# An Antibody Fv Against a CASTOR ACT Domain-Containing Protein

The target is a CASTOR ACT domain-containing protein, and the binder is an antibody Fv made of a heavy and a light variable domain, each numbered sequentially from its first residue.

Target sequence: MIKKKYLKNGKVYVWKETFAIIKAKKPYLKAFANIIDKNETTVIIEQSKYNEKNAIEIEKNWKILTFDMVLPFEVVGFLAKVSKVLADEKIPIFAISAYSTDHILVKEKDLIRAEQKLKELGCTIEDKGSD

Starting antibody, heavy and light chains: VH: QVQLQESGPGLVAPSQSLSITCTVSGFSRTSYYVNWVRQPPGKGLEWLGMISTYGLTAYNSALKSRLSISKDNSKSQVFLKMNSLHTDDTARYYCAREENLGMEYWGQGTTVTVSS VL: DIVLTQSPASLSASVGETVTITCRASGNIGISLAWYQQKQGKSPQLLVYYDGNLADGVPSRFSGSGSGTQYSLKINSLQPDDFGSYYCQHLDYPTTFGGGTKLEIK

Here is the predicted structure of the unmutated complex.
Amino acid sequence: MIKKKYLKNGKVYVWKETFAIIKAKKPYLKAFANIIDKNETTVIIEQSKYNEKNAIEIEKNWKILTFDMVLPFEVVGFLAKVSKVLADEKIPIFAISAYSTDHILVKEKDLIRAEQKLKELGCTIEDKGSD
Amino acid sequence: QVQLQESGPGLVAPSQSLSITCTVSGFSRTSYYVNWVRQPPGKGLEWLGMISTYGLTAYNSALKSRLSISKDNSKSQVFLKMNSLHTDDTARYYCAREENLGMEYWGQGTTVTVSS
Amino acid sequence: DIVLTQSPASLSASVGETVTITCRASGNIGISLAWYQQKQGKSPQLLVYYDGNLADGVPSRFSGSGSGTQYSLKINSLQPDDFGSYYCQHLDYPTTFGGGTKLEIK
């Protein structure tokens, strides 16, 4: 179980863009993420930039929260704690773990509640972008 | 340091609309909610609504039908519009910015009097 | 919407005394409660947030406690600068404020 003190200095950024999650025919070179496995290609891309001809299925109106936190030892419990807090609030998520960072996607309508629960855990939430 | 300043009309007639501007200065990378809070003379604080960094809004349910909050990021401004004014809408109107703790930054407020 | 009921509505106390102001929520709001101080003619200032944490620069003689539906703000060793009005706020949106408590120094 992650202690509150580790979350108190946790930095979370929210990307200013709204994203789509796409079951796609082909990956996009400039997408946020491409997940290519034996069964399908999943693309996470800015909602304004997807191509309908490449999209098999589309889930719109996602916001990305990136967890860029240095944890001393127990990285494994962090994502579980955050996911449980959001699940207790009935907030559906799409989660991606990258080499150095974790990303959680929530629907735009759920963003305020998600941010509030992360602040309650002690996280600092920042904008990812130049606005 | 983040600073907020409200600008409003002062005096408005009943049944007309109120428009107040909150101008935000200072740099912060923190995600925020800009809240509108009013205080009638000699009374307590009443939350009106808010707008997030991303344009998402929430409103006081009793006032929701009369309120609209919007923003212009290029001018660092947040706007409150309230329709169908009554004399009991007379109050000091504040904008207040929540970042991570609560409403950490407050403007000085602007007084709006609703009178014929 | 959550209704916050503060008590007492007003309170007089002497410098050096300890006072407690209470806030009761109409539904469970967990640790999501803040306290503000408003001196006459001034904007409110944040004192306490989530789970009784003090905002930066707030003296340690202030303490917030409570969870669920019952909350208290305690001021130890009351100073002349502490007079004014105090408001609780639940931190989830849509948010609300309590009715306020006016603290007067004898």
């Amino acid at each position: 179980m992650i202690k509150k003190k580790y979350l108190k200095n946790g930095k979370v950024y929210v990307w200013k863009e709204t994203f789509a999650i796409i079951k796609a025919k082909k990956p996009y070179l400039k997408a946020f993420a491409n997940i290519i496995d034996k069964n399908e290609t999943t693309v996470i891309i800015e909602q304004s930039k997807y191509n309908e001809k490449n999209a098999i299925e589309i889930e719109k109106n996602w916001k990305i929260l990136t967890f860029d936190m240095v944890l001393p030892f127990e990285v494994v419990g962090f994502l579980a704690k955050v996911s449980k807090v959001l699940a207790d609030e009935k907030i559906p998520i799409f989660a991606i773990s990258a080499y150095s960072t974790d990303h959680i996607l929530v629907k735009e309508k759920d963003l305020i509640r998600a941010e509030q629960k992360l602040k309650e855990l002690g996280c600092t939430i920042e904008d990812k972008g130049s606005d | 340091q983040v600073q907020l300043q409200e600008s409003g009309p002062g005096l408005v007639a009943p049944s007309q609309s109120l428009s107040i501007t909150c101008t935000v200065s200072g740099f912060s990378r923190t995600s925020y909610y800009v809240n509108w809070v009013r205080q009638p003379p000699g009374k307590g604080l009443e939350w009106l609504g808010m707008i997030s960094t991303y344009g998402l809004t929430a409103y006081n349910s009793a006032l929701k039908s009369r309120l609209s909050i919007s923003k212009d990021n290029s001018k660092s401004q947040v706007f409150l519009k309230m329709n169908s004014l009554h004399t009991d809408d007379t109050a000091r109107y504040y904008c207040a910015r929540e970042e991570n703790l609560g409403m950490e930054y407050w403007g000085q407020g602007t007084t709006v009097t609703v009178s014929s | 919407d959550i209704v916050l009921t503060q008590s007492p509505a007003s309170l007089s106390a002497s410098v050096g005394e300890t006072v407690t102001i209470t806030c009761r929520a109409s539904g469970n709001i967990g640790i999501s409660l803040a306290w503000y101080q408003q001196k006459q003619g001034k904007s409110p200032q944040l004192l306490v947030y989530y789970d009784g944490n003090l905002a930066d620069g707030v003296p340690s003689r202030f303490s917030g406690s409570g969870s669920g539906t019952q909350y208290s703000l305690k001021i130890n060793s009351l100073q002349p600068d502490d007079f004014g009005s105090y408001y609780c706020q639940h931190l989830d949106y849509p948010t609300t404020f309590g009715g306020g408590t006016k603290l007067e120094i004898k």

The structures and the effects on binding described here are presumably reasonable guesses from a structure prediction model; none was measured.

1. The first trial paired heavy Y33W with heavy Y54F. Y33, in CDR-H1, packed on target I112 and hydrogen-bonded to target E115. Y54, in CDR-H2, packed on target V14, K16, K63 and L111, and its side chain hydrogen-bonded to the backbone of V14 and to D127. The double variant was less likely to bind, by the model, so the starting antibody remained the working design. The new side chains could not be placed reliably. Phenylalanine keeps the ring of tyrosine but has no hydroxyl, so the loss of Y54's hydrogen bonds may have contributed.

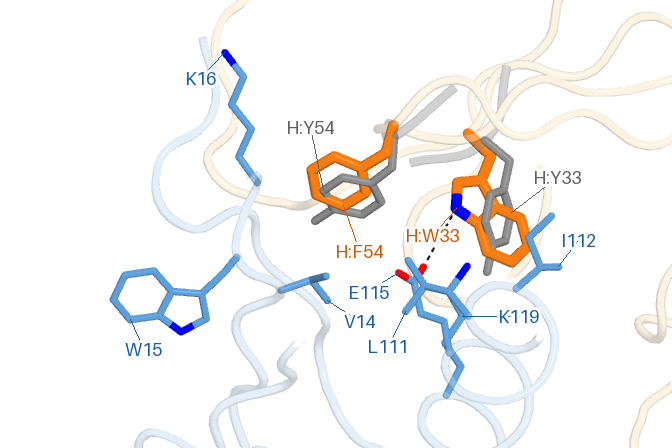
Heavy Y33W and Y54F near target V14, L111, I112 and E115, with the old side chains in gray, the new ones in orange and the target's residues in blue. Dashes in these pictures mark polar contacts in a single prediction; the text goes by what most predictions agree on, which may be fewer bonds.

2. The second trial joined heavy M50D to heavy Y54S, both in CDR-H2. M50 packed on target I112, while Y54 made the broad set of contacts described above. By the score, this variant was inferior to the working design, which stayed unchanged. No dependable arrangement emerged for either new residue. A likely reason is polarity: aspartate brings a charge to a spot where methionine had met the nonpolar I112, and serine is too small to replace tyrosine's packing.

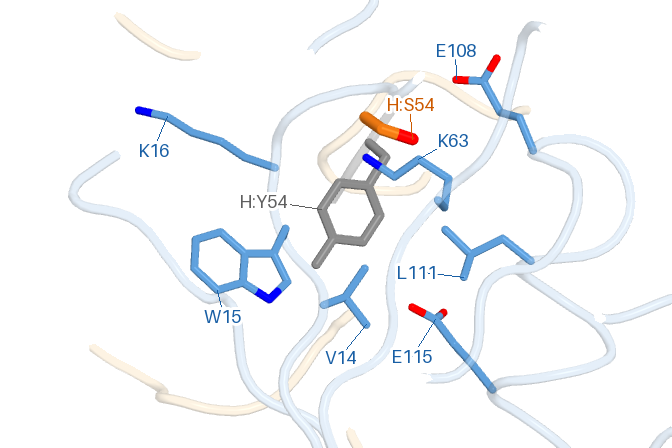
Heavy Y54S laid onto the earlier design's pose, near target V14, K16, K63 and L111.

3. Heavy Y33E and heavy L56Q came next. Y33 still packed on target I112 and bonded to E115; L56, in CDR-H2, packed on target E108, L111 and I112, all on one helix. The model judged the pair less likely to bind, and neither substitution was kept. It gave no trustworthy position for the glutamate or the glutamine. Glutamate at 33 would probably have been repelled by the like charge of E115.

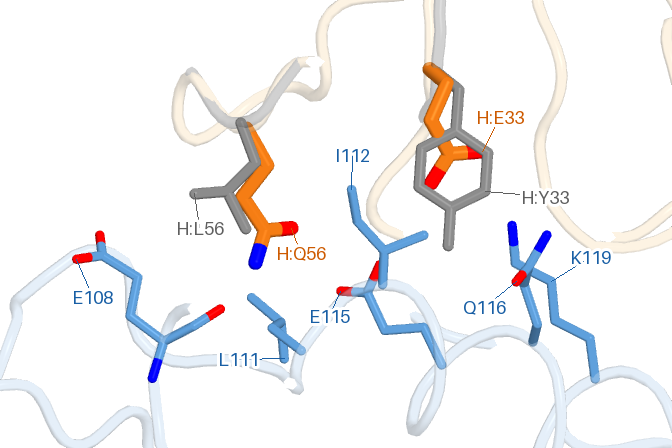
Heavy Y33E and L56Q laid onto the earlier design's pose, near target E108, L111, I112 and E115.

4. This trial changed both chains, with heavy Y54M and light S32D. Y54 was still the residue spanning target V14, K16, K63, L111 and D127. Light S32, in CDR-L1, hydrogen-bonded to target E120. The result was inferior by the score, and the working design stood. How the new side chains would sit remained unclear. Aspartate at light 32 would place a second negative charge near E120, a plausible source of repulsion.

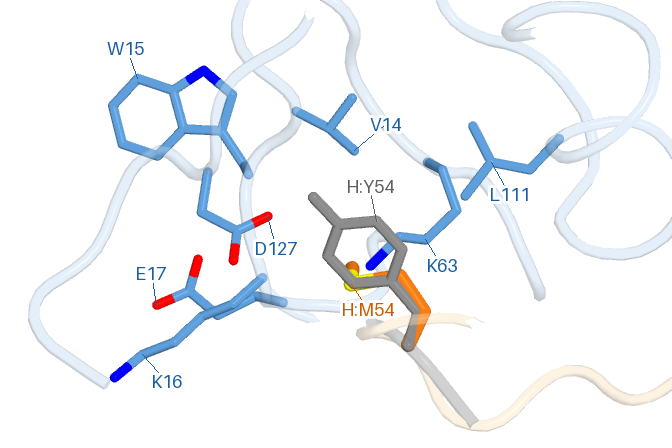
Heavy Y54M laid onto the earlier design's pose, near target V14, K16, K63, L111 and D127.

5. Heavy E98N was tried with light I31D. E98, in CDR-H3, formed a salt bridge with target K119, and light I31, in CDR-L1, packed on target E120. Together the substitutions made binding less likely, by the model, and both were dropped. The predicted placement was too uncertain to read new contacts from. The charges offer a probable reason: asparagine cannot form a salt bridge with K119, and aspartate adds a negative charge beside E120.

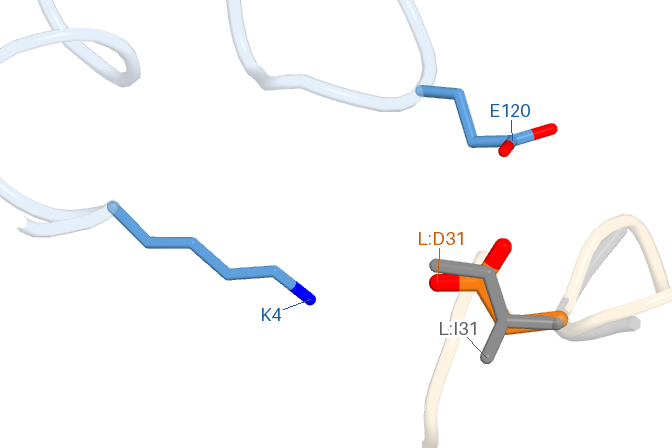
Light I31D laid onto the earlier design's pose, near target K4 and E120.

6. Heavy L56N and light L91E were introduced together. L56 supplied nonpolar packing against target E108, L111 and I112, whereas light L91, in CDR-L3, only grazed target Q116. The score put this variant below the working design, which was retained. Neither new side chain settled into a pose that could be trusted. Polar asparagine is probably a poor substitute for leucine against L111 and I112.

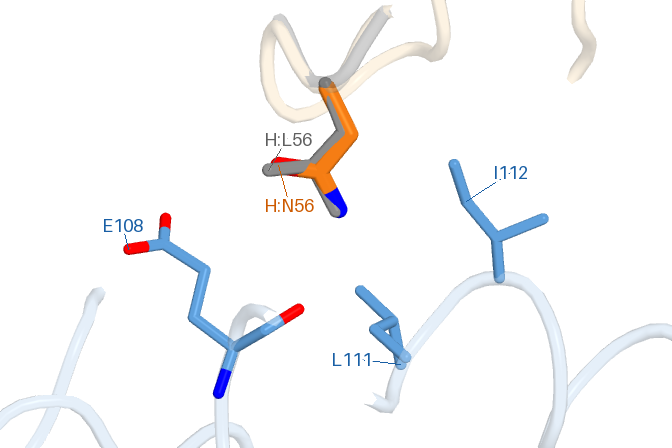
Heavy L56N laid onto the earlier design's pose, near target E108, L111 and I112.

7. Gentler exchanges followed at two familiar positions, heavy E98D and light L91M. E98 held its salt bridge with target K119, and L91 made its slight contact with Q116. Even so, the variant was less likely to bind, by the model, and was not carried forward. The new positions were again poorly defined. Aspartate keeps the negative charge and methionine stays nonpolar, so the contacts do not explain the result.

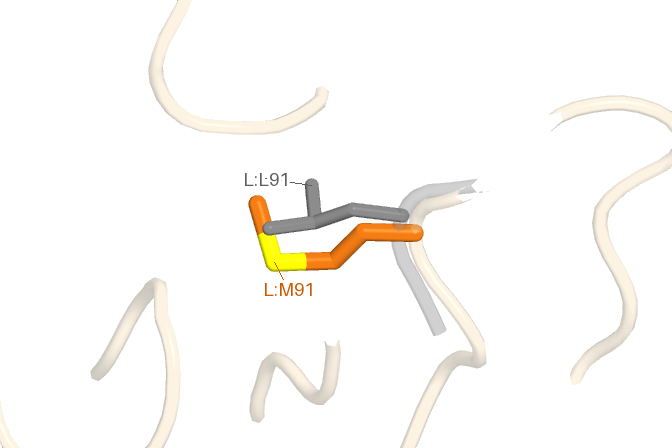
Light L91M, with no target residue close enough to be drawn.

8. Heavy T30I was combined with light D92S. T30, in CDR-H1, lightly touched target I125, E126 and D127. Light D92, in CDR-L3, lay close to target E120, which carries the same charge. This variant was superior by the score and became the working design. I30 now packed on E126, and S92 made a light contact with Q116. Heavy S31 gained a hydrogen bond to D127, although Y54 no longer packed on K63 and E98 lost its salt bridge with K119. Relief of the repulsion at E120 may have helped, but the two substitutions were not separated.

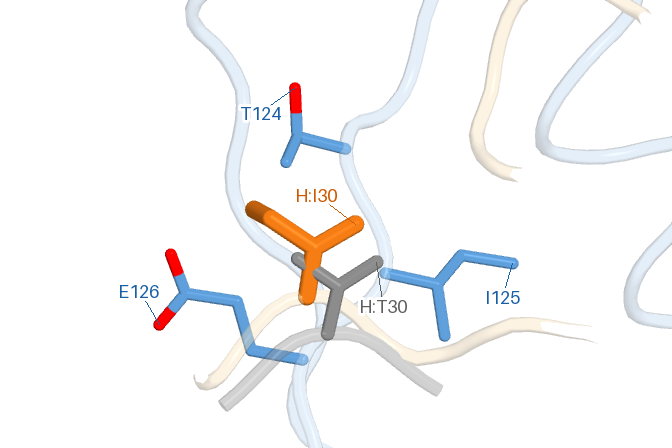
Heavy T30I near target T124, I125 and E126.

9. Heavy R29V and heavy Y33R both altered CDR-H1 of the new working design. R29 joined target D127 through a hydrogen bond between the two backbones, and Y33 hydrogen-bonded to target E115. The outcome was far inferior by the score, so both residues were restored. No contact of V29 or R33 could be assigned with confidence. R29V removed a positive charge near acidic E126 and D127, which may have hurt; arginine at 33 might have been expected to suit E115, so the contacts leave part of the loss unexplained.

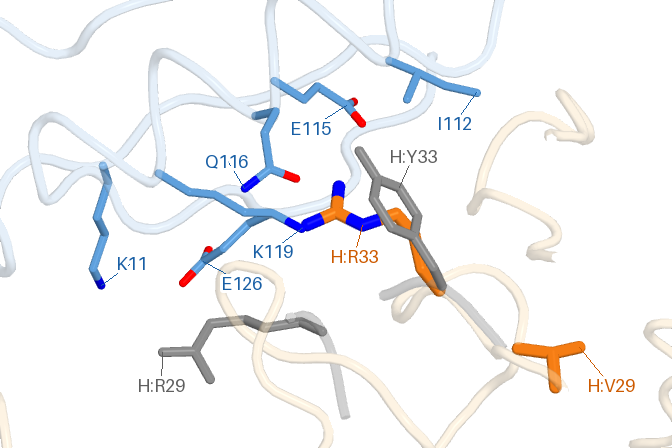
Heavy R29V and Y33R laid onto the earlier design's pose, near target I112, E115, K119 and E126.

10. Heavy Y33V was tested with heavy Y54K. Y33 still bonded to target E115, while Y54 packed on target V14 and K16 and hydrogen-bonded to the V14 backbone and to D127. The model considered this pair far less likely to bind, and the working design was left alone. It did not resolve where the valine and lysine would rest. Valine's side chain cannot hydrogen-bond to E115, which may account for part of the decline.

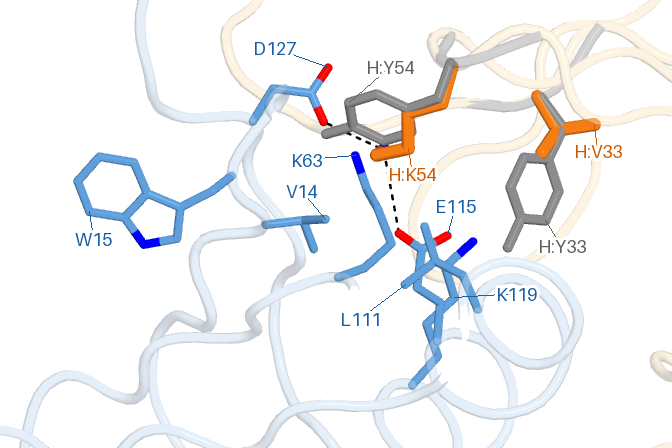
Heavy Y33V and Y54K near target V14, K63, L111, E115 and D127.

11. Heavy E98D returned, this time with light N53D. In the current working design, E98 made only light contact with target Q116 and K119; light N53, in CDR-L2, lightly touched target K4. By the score the variant was far inferior, and neither substitution was adopted. The new side chains had no well-defined positions. Both aspartates could in principle attract nearby lysines, so charge alone does not explain the setback.

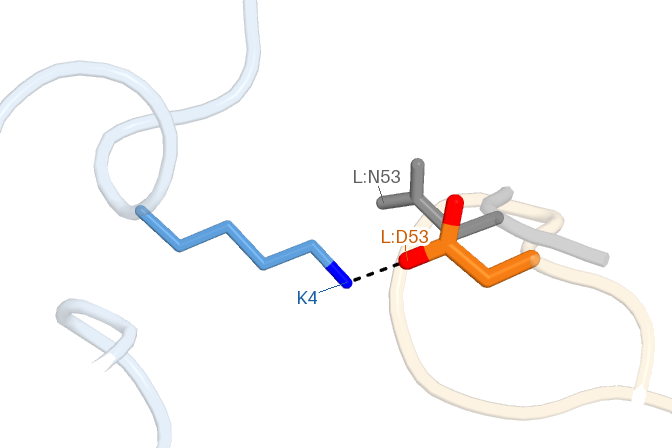
Light N53D near target K4.

12. Heavy S52T and light Y93P were made together. S52, in CDR-H2, had no steady contact with the target, and light Y93, in CDR-L3, packed on target I112 and Q116. The pair was more likely to bind, by the model, and was carried forward. T52 now packed on I112, P93 kept its packing on I112 but not on Q116, and the neighboring heavy T53 packed on D127. Threonine's extra methyl group may have added nonpolar contact with I112, though the trial cannot divide the credit.

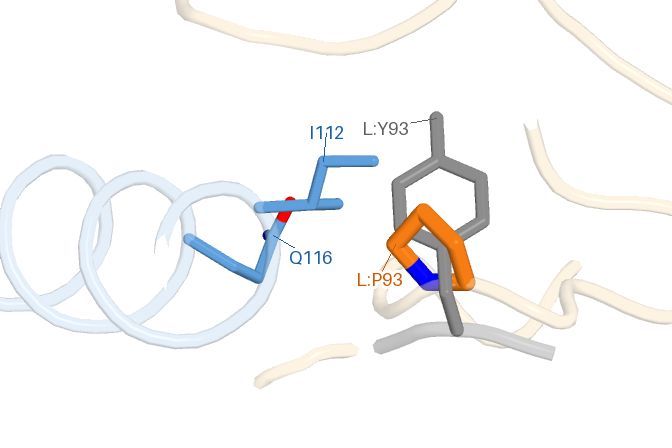
Light Y93P near target I112 and Q116.

13. Heavy Y33W and heavy E98D, each tried before with other partners, were now combined. Y33 packed on target I112 and hydrogen-bonded to E115, while E98 only brushed Q116. The combination was superior by the score and became the working design. W33 packed on I112, Q116 and K119 and kept a hydrogen bond to E115; D98 formed a salt bridge with K119. Heavy L101 newly packed on target I2 and Y6, and light D56 on I2, while the backbone hydrogen bond from light L91 to Q116 was lost. Tryptophan's larger aromatic surface probably favored the wider packing, but neither substitution was tested alone.

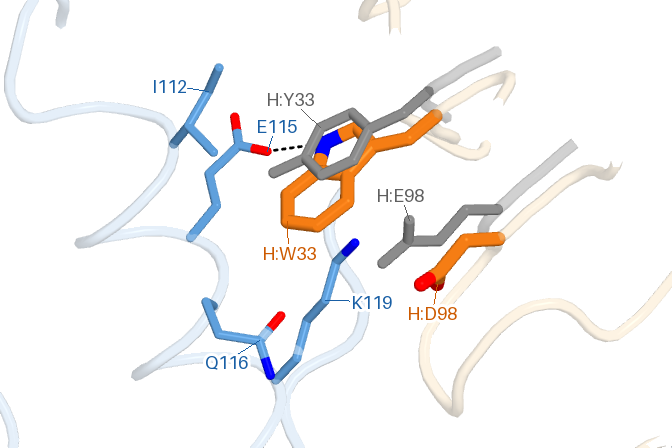
Heavy Y33W and E98D near target I112, E115, Q116 and K119.

14. Heavy S31I was paired with heavy Y54E. S31, in CDR-H1, shared a backbone-to-backbone hydrogen bond with target I125, packed on I125 and E126, and hydrogen-bonded to D127. Y54 now packed on target V14, L111 and E115 and hydrogen-bonded to E115. The variant was far less likely to bind, by the model, and was set aside. I31 kept the backbone bond and packed on I125, E126 and D127, but E54 sat near E115 with the same charge. Heavy L101 also lost its packing on I2 and Y6. Repulsion between E54 and E115 is a likely contributor.

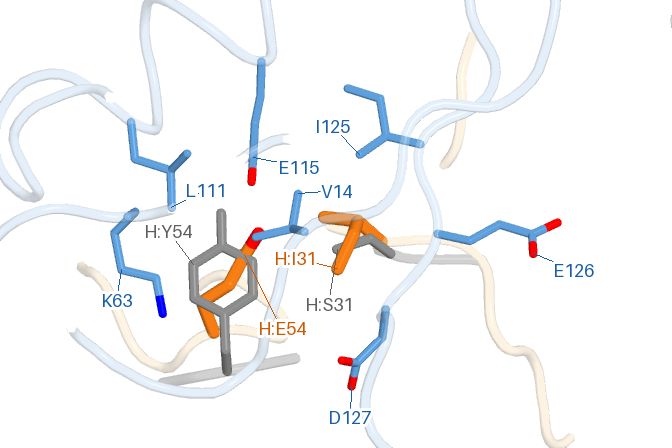
Heavy S31I and Y54E near target V14, L111, E115, I125 and D127.

The best design overall was the one reached in trial 13. It carries heavy T30I, Y33W, S52T and E98D with light D92S and Y93P, and by the score it was far superior to the starting antibody.

Final antibody, heavy and light chains: VH: QVQLQESGPGLVAPSQSLSITCTVSGFSRISYWVNWVRQPPGKGLEWLGMITTYGLTAYNSALKSRLSISKDNSKSQVFLKMNSLHTDDTARYYCARDENLGMEYWGQGTTVTVSS VL: DIVLTQSPASLSASVGETVTITCRASGNIGISLAWYQQKQGKSPQLLVYYDGNLADGVPSRFSGSGSGTQYSLKINSLQPDDFGSYYCQHLSPPTTFGGGTKLEIK

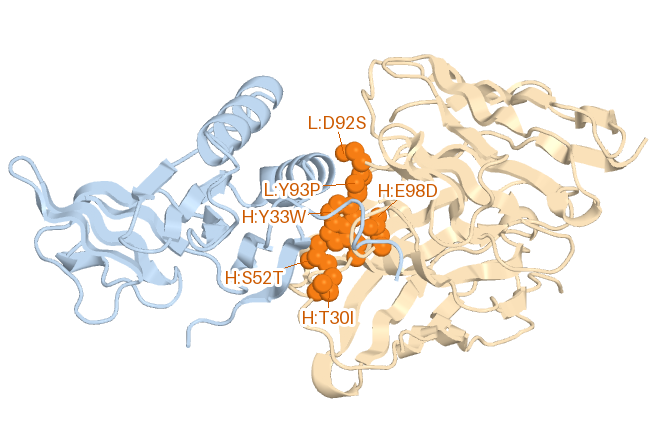
The whole final complex, with the target in pale blue, the binder in pale orange, and the side chains that differ from the start shown as orange spheres.

The predictions favor a binder whose heavy chain covers the target helix containing L111, I112 and E115. At heavy 33 they favor an aromatic residue that can also hydrogen-bond to E115. Tryptophan did well alongside D98, though not in its earlier pairing with F54, and glutamate, arginine and valine all appeared in losing pairs. At heavy 54, tyrosine is the safest choice: phenylalanine, serine, methionine, lysine and glutamate all came with losses, although always beside another substitution. Nonpolar side chains seem to suit heavy 50 and 56, where the polar or charged replacements tried also fared poorly in pairs.

K119 calls for an acidic partner at heavy 98. Aspartate succeeded only together with W33, so its value appears to depend on its surroundings. Near I125 and D127, the predictions favor keeping heavy R29 and S31, but neither was changed alone. Isoleucine at heavy 30 and threonine at heavy 52 belong to successful pairs, as do serine at light 92 and proline at light 93; their separate contributions remain unknown.

The clearest caution concerns negative charge near E115 and E120. Acids at heavy 33 and 54 and at light 31 and 32 all appeared in losing pairs, while removing the acid at light 92 was part of an improvement. Opposite charge is no guarantee either: light N53D, near K4, brought no predicted benefit in its pair. Against this target, the predictions favor broad nonpolar and aromatic packing on the helix, well-placed hydrogen bonds, and acids kept for the neighborhood of K119.